User: What surface does this nanobody cover on the Variovorax phage head closure protein?
Target: MRAGALRRRVTLQSRSTDRDAYGQQSNVWTDYMTEVPADVQSLTGRALEVAQSVYSEVSHLIVVRYSDLLSDPAKVATLRAVYVNGGTTRYFNIGAAINVDEFNREINLYASEGLNRG
Starting nanobody: QVQLVESGGGLVQPGGSLRLSCAASGFSSSGLLMGWFRQDPGKEREFVAALELIFERTAYADSVKGRFTISRDNAKNTLYLQMNNPKPEDTAVYYCARARGSSGSYRPSSYGYWGQGTQVTVSS

Backbone model:
Amino acid sequence: MRAGALRRRVTLQSRSTDRDAYGQQSNVWTDYMTEVPADVQSLTGRALEVAQSVYSEVSHLIVVRYSDLLSDPAKVATLRAVYVNGGTTRYFNIGAAINVDEFNREINLYASEGLNRG
Amino acid sequence: QVQLVESGGGLVQPGGSLRLSCAASGFSSSGLLMGWFRQDPGKEREFVAALELIFERTAYADSVKGRFTISRDNAKNTLYLQMNNPKPEDTAVYYCARARGSSGSYRPSSYGYWGQGTQVTVSS
Repeated sequence: MRAGALRRRVTLQSRSTDRDAYGQQSNVWTDYMTEVPADVQSLTGRALEVAQSVYSEVSHLIVVRYSDLLSDPAKVATLRAVYVNGGTTRYFNIGAAINVDEFNREINLYASEGLNRG
Repeated sequence: QVQLVESGGGLVQPGGSLRLSCAASGFSSSGLLMGWFRQDPGKEREFVAALELIFERTAYADSVKGRFTISRDNAKNTLYLQMNNPKPEDTAVYYCARARGSSGSYRPSSYGYWGQGTQVTVSS
């Protein structure tokens, strides 16, 4: 059994690149899935080393439950995760989404923590 | 450039064992997911097993769970499939695959690099 339940909540957002009139800009982030149960953890040690060999900016693993809206890992890797904890808002750029076994009900999101670039 | 070369296929009797190897070369910053698939003529490729490289998590198709084991030798950059207690229905061409990008799933469309395949035949 994986340690820890999905006890945190994140909002997954997608970037709009070609909106529209009235000043709606190409870099606007809009909600894709809200209040998503998640586990948010820092990567350390060997796991960090292996992850950085493929995705050098990676710092965190975010685990979420599978859903049909997350079925395409390539799409998921374009999202960001917004995590509000104790009044602090943290942003995670998702660089890789791994769904090794849809029957395991979870997706691993490998992410870098950064400033809001929205 | 990325190459995957399978070996170790052949004829095996039911109840025996066979170990497939997949030597990987040319990888620079390619994906975090490797897997084994199999295919009968005229059918789509079927998922067999996958290995996620960061935590070495594994997944198996129900039809092989408990009999097959996926593993990797990091020093040799080689992926293995240990096939214990094979059955006639395991007869197929087995392919090694690796995800092209950093993301992936168990679906064949997530894999951009494929080997040429190695035939496994389980006699009755």

Reply: The binder's CDR2 lies against a largely nonpolar target patch formed by helix residues Ala47, Val50 and Ala51 and strand residues Leu61 and Tyr110, with Arg46 alongside. CDR3 follows the target backbone from Ala97 to Asn99, near Pro73. Numbering is sequential along each chain, not an antibody scheme. Every structure and effect here comes from a computer model's assessment of the interface, and none is measured.

User: What do G104Q and S105H do to the starting design, our first parent?

Reply: Binder Gly104 makes backbone hydrogen bonds with target Ala97 and Asn99, while Ser105 grazes target Pro73 and Asn99. The pair is predicted to be deleterious, with no reliable placement of the binder. Larger side chains may obstruct the backbone pairing, though either change could be responsible.

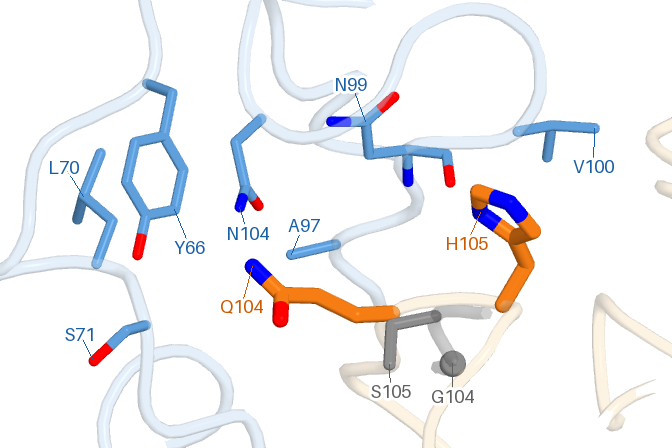
Binder changes G104Q and S105H near target Ala97 and Asn99, with old side chains gray, new ones orange and target residues blue. Only one of the repeated predictions is pictured each time, with dashes for its possible hydrogen bonds; the text goes by what most predictions agree on, which may be fewer bonds.

User: And A59Y?

Reply: Binder Ala59 rests against target Val100 and Asp101. The modelled interface deteriorates, and the binding position becomes uncertain. A rigid aromatic ring is probably too large here.

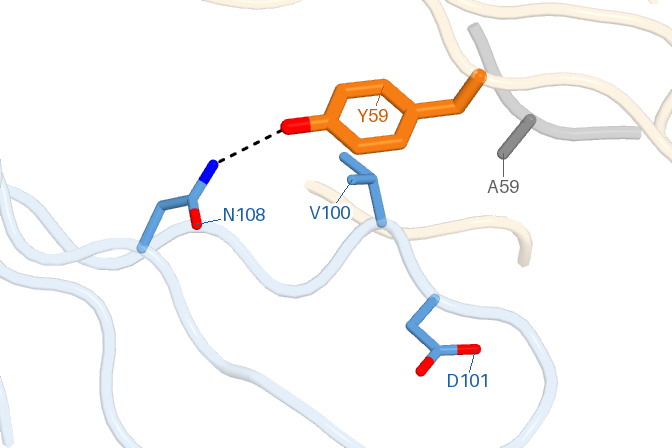
A59Y beside target Val100, Asp101 and Asn108.

User: How about S30V with R107N?

Reply: Binder Ser30 only brushes target Val54, and Arg107 has no consistent partner. This variant is predicted to be deleterious and has no dependable pose. Such sparse contacts do not explain the loss.

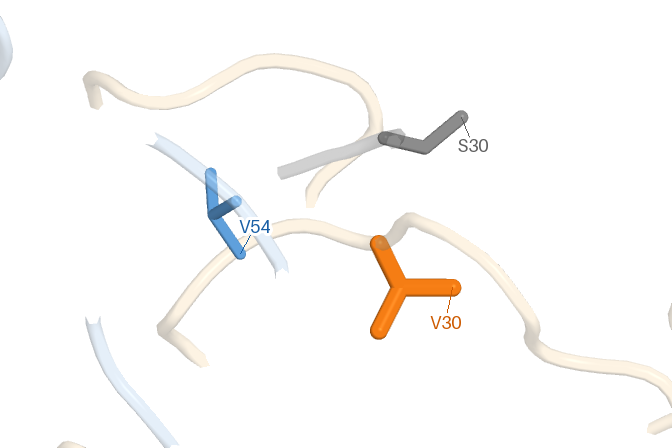
S30V near target Val54.

User: What happens with I54V?

Reply: Binder Ile54 sits against target Ala47, Val50, Ala51 and Tyr110. The modelled interface improves, making this variant the parent. Valine keeps all those partners except Val50, and binder Leu32 gains contact with target Tyr110. Losing a methyl group may let the binder settle more snugly against the helix.

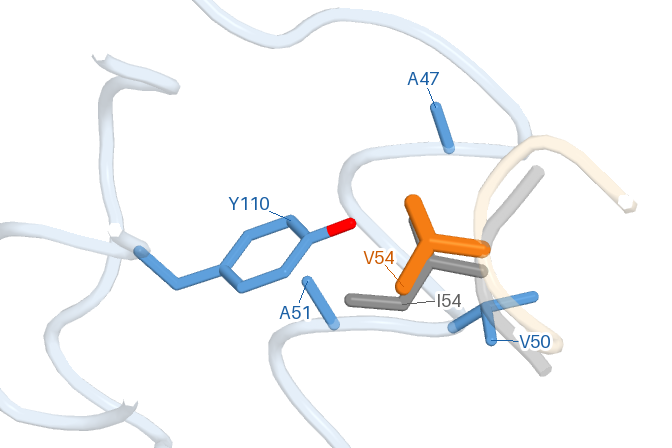
I54V among target Ala47, Val50, Ala51 and Tyr110.

User: What about S28T and S103G?

Reply: Binder Ser28 has no regular contact, while Ser103 touches target Pro73 and Ala97 and hydrogen-bonds to the Ala97 backbone. The pair is predicted to be beneficial, and both changes carry forward.

Thr28 stays unengaged, but Gly103 pairs its backbone with target Ala97 and Asn99. Binder Ser102 takes over the old serine's Pro73 contact and Ala97 hydrogen bond, and Leu32 reaches target Tyr55, although Leu33 and Glu52 lose some packing. Glycine may let CDR3 lie closer to the strand, but its effect is not isolated.

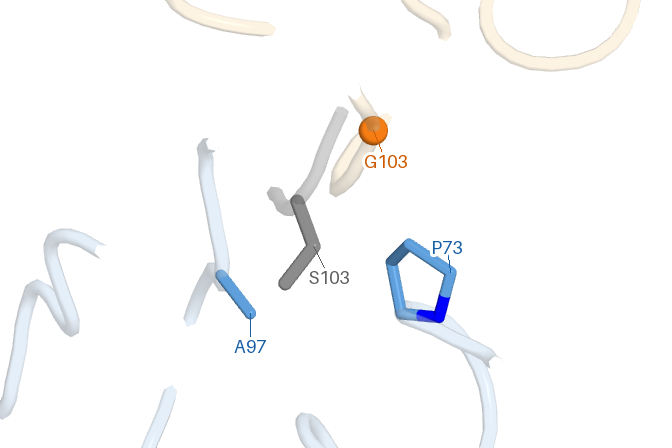
S103G near target Pro73 and Ala97, with the old binder laid onto the new pose.

User: And V54L?

Reply: The parent's Val54 nestles against target Ala47, Ala51 and Tyr110. The modelled interface deteriorates sharply, leaving no trustworthy pose. Leucine is the same size as the original isoleucine but branches farther from the backbone, so shape probably matters here.

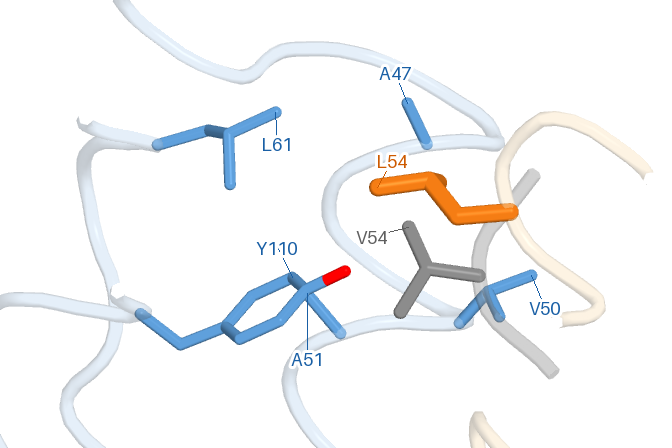
V54L among target Ala47, Val50, Ala51, Leu61 and Tyr110.

User: What do L33E and Y106K do?

Reply: Binder Leu33 leans on target Ile98. Binder Tyr106 hydrogen-bonds to target Asp101 and Glu102 and lies against Glu102 and Phe103. Together the changes are predicted to be strongly deleterious, and the binder cannot be placed reliably. A charge beside Ile98 or the loss of aromatic packing could each be costly.

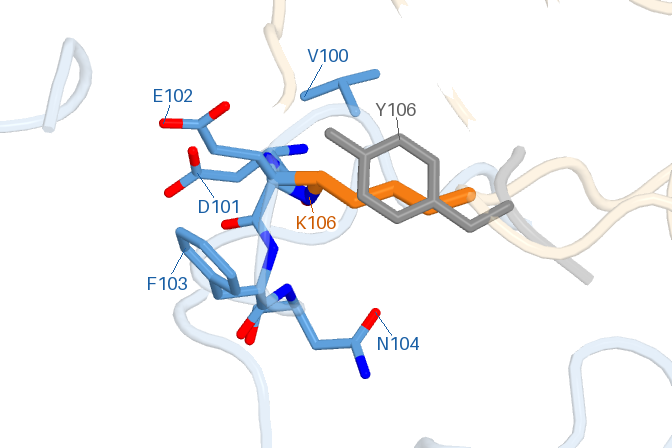
Y106K beside target Asp101, Glu102 and Phe103.

User: How does F55L fare?

Reply: Binder Phe55 covers target Leu43, Ala47 and Leu61. The modelled interface deteriorates. Leucine only skims target Leu61, Asn108 and Tyr110, and contacts shift elsewhere, with binder Ser102 leaving target Pro73. The broad ring seems to fill this nonpolar patch better.

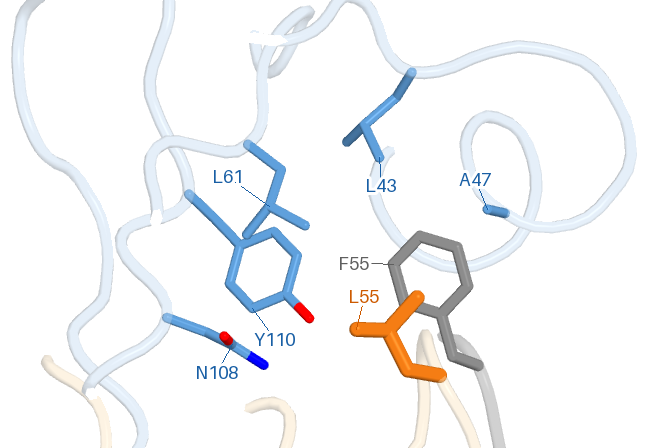
F55L among target Leu43, Ala47, Leu61, Asn108 and Tyr110.

User: What about R98L with G103N?

Reply: Binder Arg98 grazes target Val54, and Gly103 pairs with the backbone of target Ala97 and Asn99. This variant is predicted to be highly deleterious. Leu98 finds no lasting partner, while Asn103 turns to target Pro73 and Ser71, hydrogen-bonding to the latter's backbone. The strand pairing passes to binder Ser102, a shift that may suit the loop poorly.

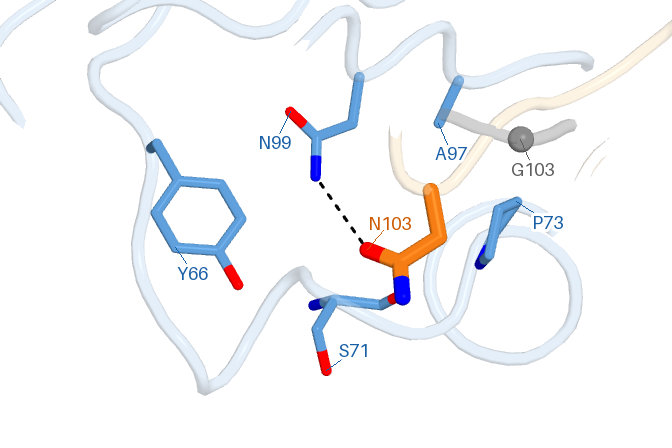
G103N near target Ser71, Pro73, Ala97 and Asn99.

User: And L33N with G101L?

Reply: Binder Leu33 contacts target Ile98, and Gly101 lightly touches target Tyr55 and Ile98. The modelled interface deteriorates severely, with no convincing pose. Asparagine may match the nonpolar Ile98 poorly, or leucine may crowd the space glycine leaves open.

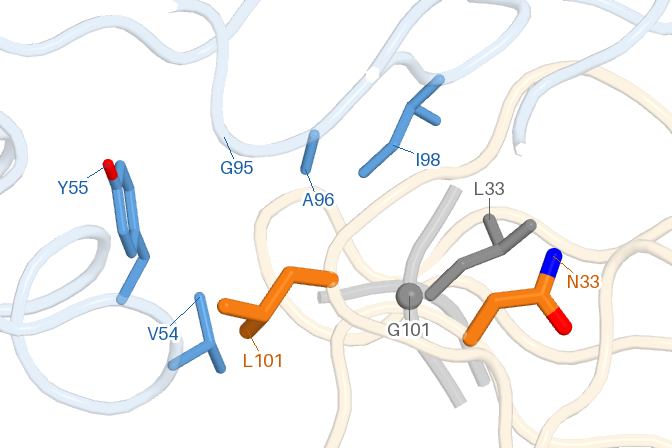
L33N and G101L near target Val54, Tyr55 and Ile98.

User: What does G103N do alone?

Reply: It replaces the same binder glycine that pairs with target Ala97 and Asn99. The change is predicted to be deleterious, though less so than with R98L, suggesting that losing Arg98 adds harm. Asn103 touches target Pro73 and hydrogen-bonds to the Ala97 backbone, while the pairing moves to binder Gly104. Binder Leu32 loses target Tyr55, so making room for asparagine may disturb neighboring packing.

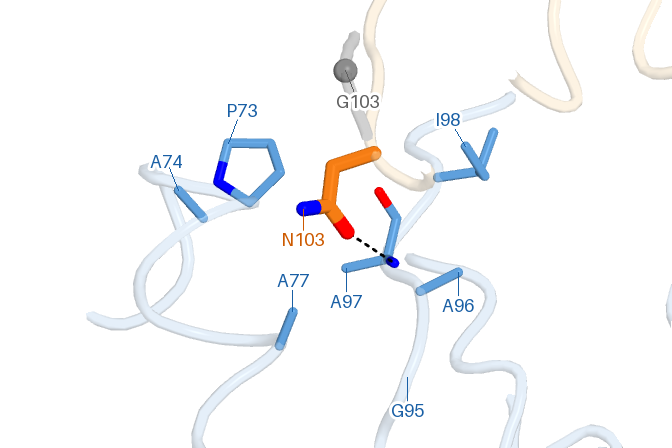
G103N near target Pro73, Ala96 and Ala97, with the old binder laid onto the new pose.

User: How about A59I and G103L?

Reply: Binder Ala59 meets target Val100 and Asp101, while Gly103 lies along target Ala97 and Asn99. A large deterioration of the modelled interface follows, and the pose is unresolved. Bulk at 103 is a plausible cause, given the asparagine result, but this pair cannot establish that.

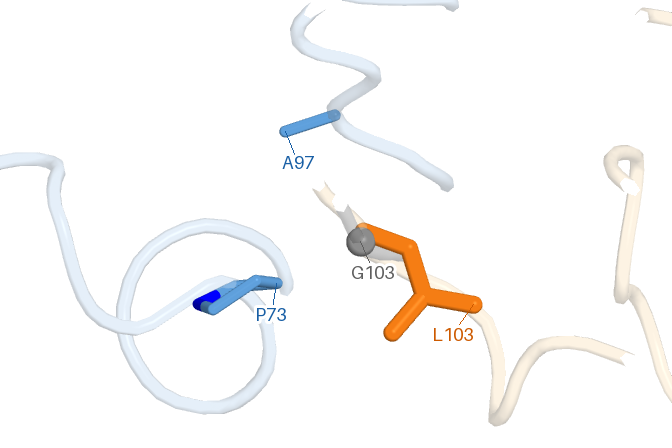
G103L beside target Pro73 and Ala97.

User: And G103R?

Reply: Again the change removes the binder glycine paired with target Ala97 and Asn99. It is predicted to be strongly deleterious, with no credible placement. Although target Asp72 offers an opposite charge nearby, arginine probably needs more room than the loop has.

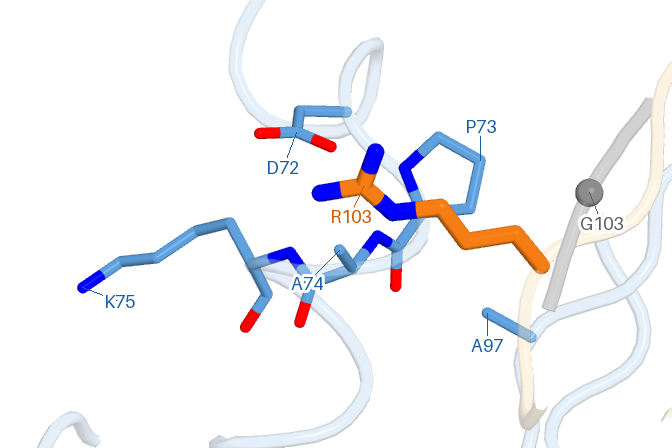
G103R near target Asp72, Pro73 and Ala97, with the variant laid onto the parent's pose.

User: What happens with L32Y?

Reply: Binder Leu32 fits against target Val54, Tyr55 and Tyr110. The modelled interface deteriorates greatly, and no dependable pose remains. Tyrosine's longer ring and hydroxyl may not fit between the helix and strand.

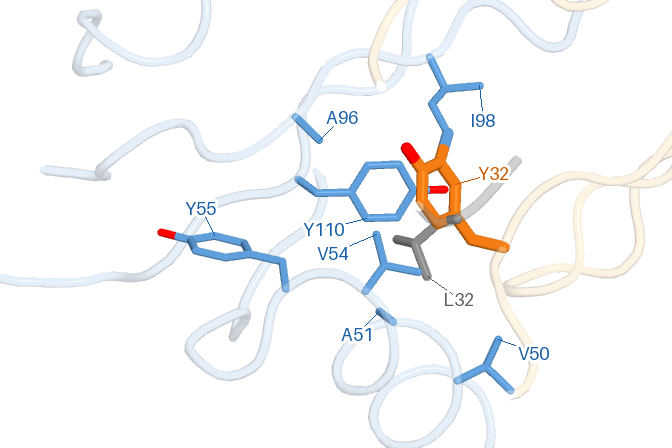
L32Y among target Val54, Tyr55, Ile98 and Tyr110.

User: What about R57L with A59I?

Reply: In the parent, Arg57 just reaches target Val100, and Ala59 rests on target Val100 and Asp101. The pair is predicted to be neutral, so the parent stays. Leu57 packs against Val100, and Ile59 keeps alanine's partners. This spot appears to tolerate aliphatic side chains, although opposing effects could be cancelling.

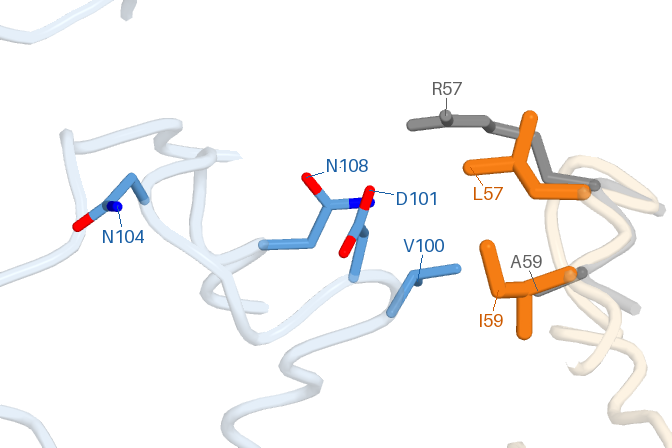
R57L and A59I beside target Val100 and Asp101.

User: And R57I with S110D?

Reply: Binder Arg57 has that glancing contact with target Val100, and Ser110 has no persistent partner. The modelled interface improves, and this variant becomes the parent. Ile57 packs against Val100 and Asp110 against target Pro73. Binder Glu52 regains target Ile98, and backbone pairing with target Ala97 moves from Gly103 to Ser102 and Gly104. Nonpolar contact at Val100 may help, but Leu57 also makes it in a neutral variant, so neither change can take sole credit.

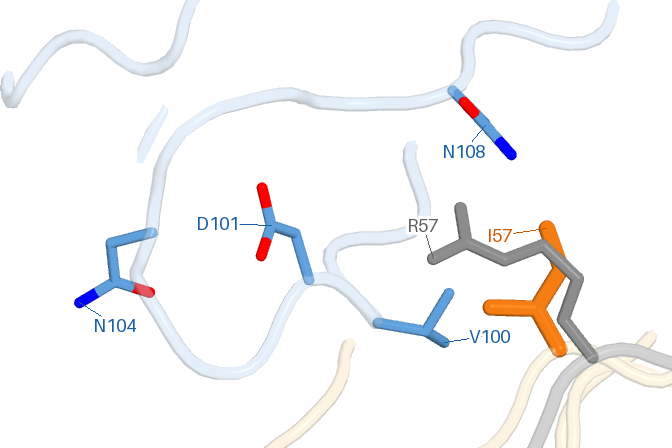
R57I near target Val100, Asp101 and Asn108.

User: How do L32I and R98K fare?

Reply: Binder Leu32 contacts target Val54, Tyr55 and Tyr110, while Arg98 brushes target Val54. The pair is predicted to be severely deleterious, leaving the pose uncertain. Both changes are conservative, but altered branching may spoil the fit at 32, or lysine may fail to support CDR3 as arginine does.

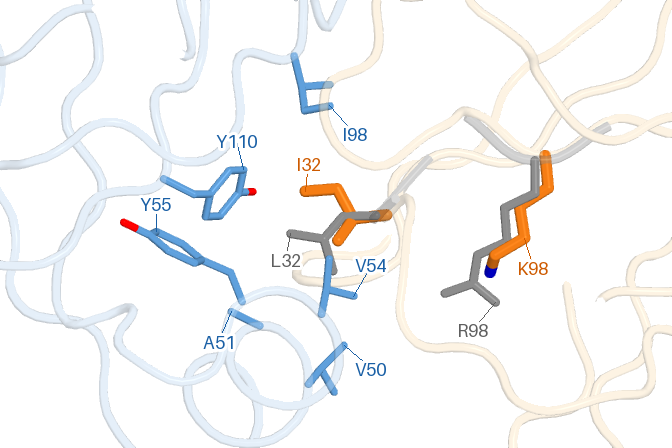
L32I and R98K near target Val54, Tyr55 and Tyr110.

User: What about V54Y?

Reply: Binder Val54 sits against target Ala47, Ala51 and Tyr110. The modelled interface deteriorates drastically, with no reliable pose. An aromatic ring probably overfills a site that favors valine over both isoleucine and leucine.

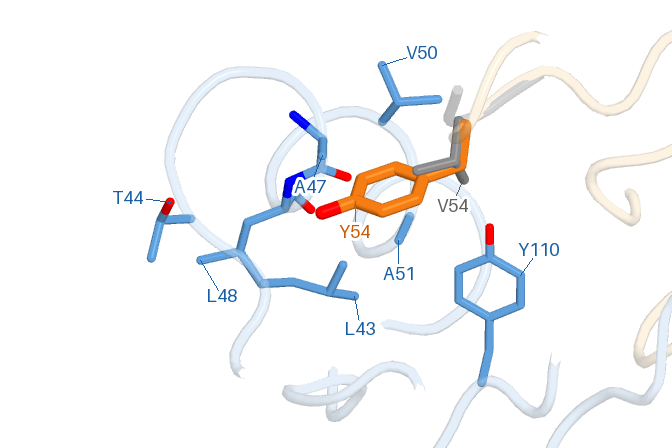
V54Y near target Ala47, Ala51 and Tyr110, with the variant laid onto the parent's pose.

User: Which design is best overall?

Reply: The one carrying S28T, I54V, R57I, S103G and S110D. Its predicted interface is far better than the starting one, though confidence in it is moderate.
Final nanobody: QVQLVESGGGLVQPGGSLRLSCAASGFTSSGLLMGWFRQDPGKEREFVAALELVFEITAYADSVKGRFTISRDNAKNTLYLQMNNPKPEDTAVYYCARARGSGGSYRPSDYGYWGQGTQVTVSS

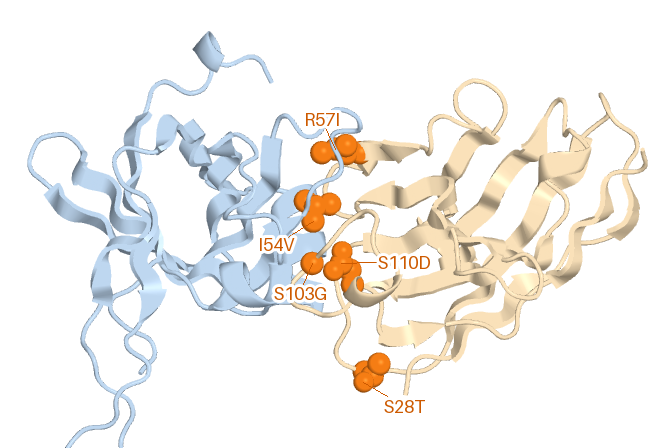
The final complex, with the target pale blue, the binder pale orange and the side chains that differ from the start as orange spheres.

User: What does this target want from a binder?

Reply: The predictions favor closely fitted nonpolar side chains on the helix and neighboring strands: a compact valine at binder position 54 against target Ala47, Ala51 and Tyr110, phenylalanine at 55 over Leu43 and Leu61, and leucine at 32 against Val54 and Tyr55. Binder Leu33, Ile57 and Ala59 cover target Ile98 and Val100, though their individual contributions are less certain.

They also favor small CDR3 residues at 101 to 105, which let the loop pair its backbone with target Ala97 and Asn99. In the final model, binder Glu52 hydrogen-bonds to target Tyr110, and binder Glu56 and Arg107 form salt bridges with target Arg46 and Asp72, respectively, but none is tested alone.

The predictions argue against tyrosine at binder positions 32, 54 and 59, leucine at 54 or 55, and bulk at 103. On the weaker evidence of paired changes, they also disfavor polar residues at 33 and replacing Arg98.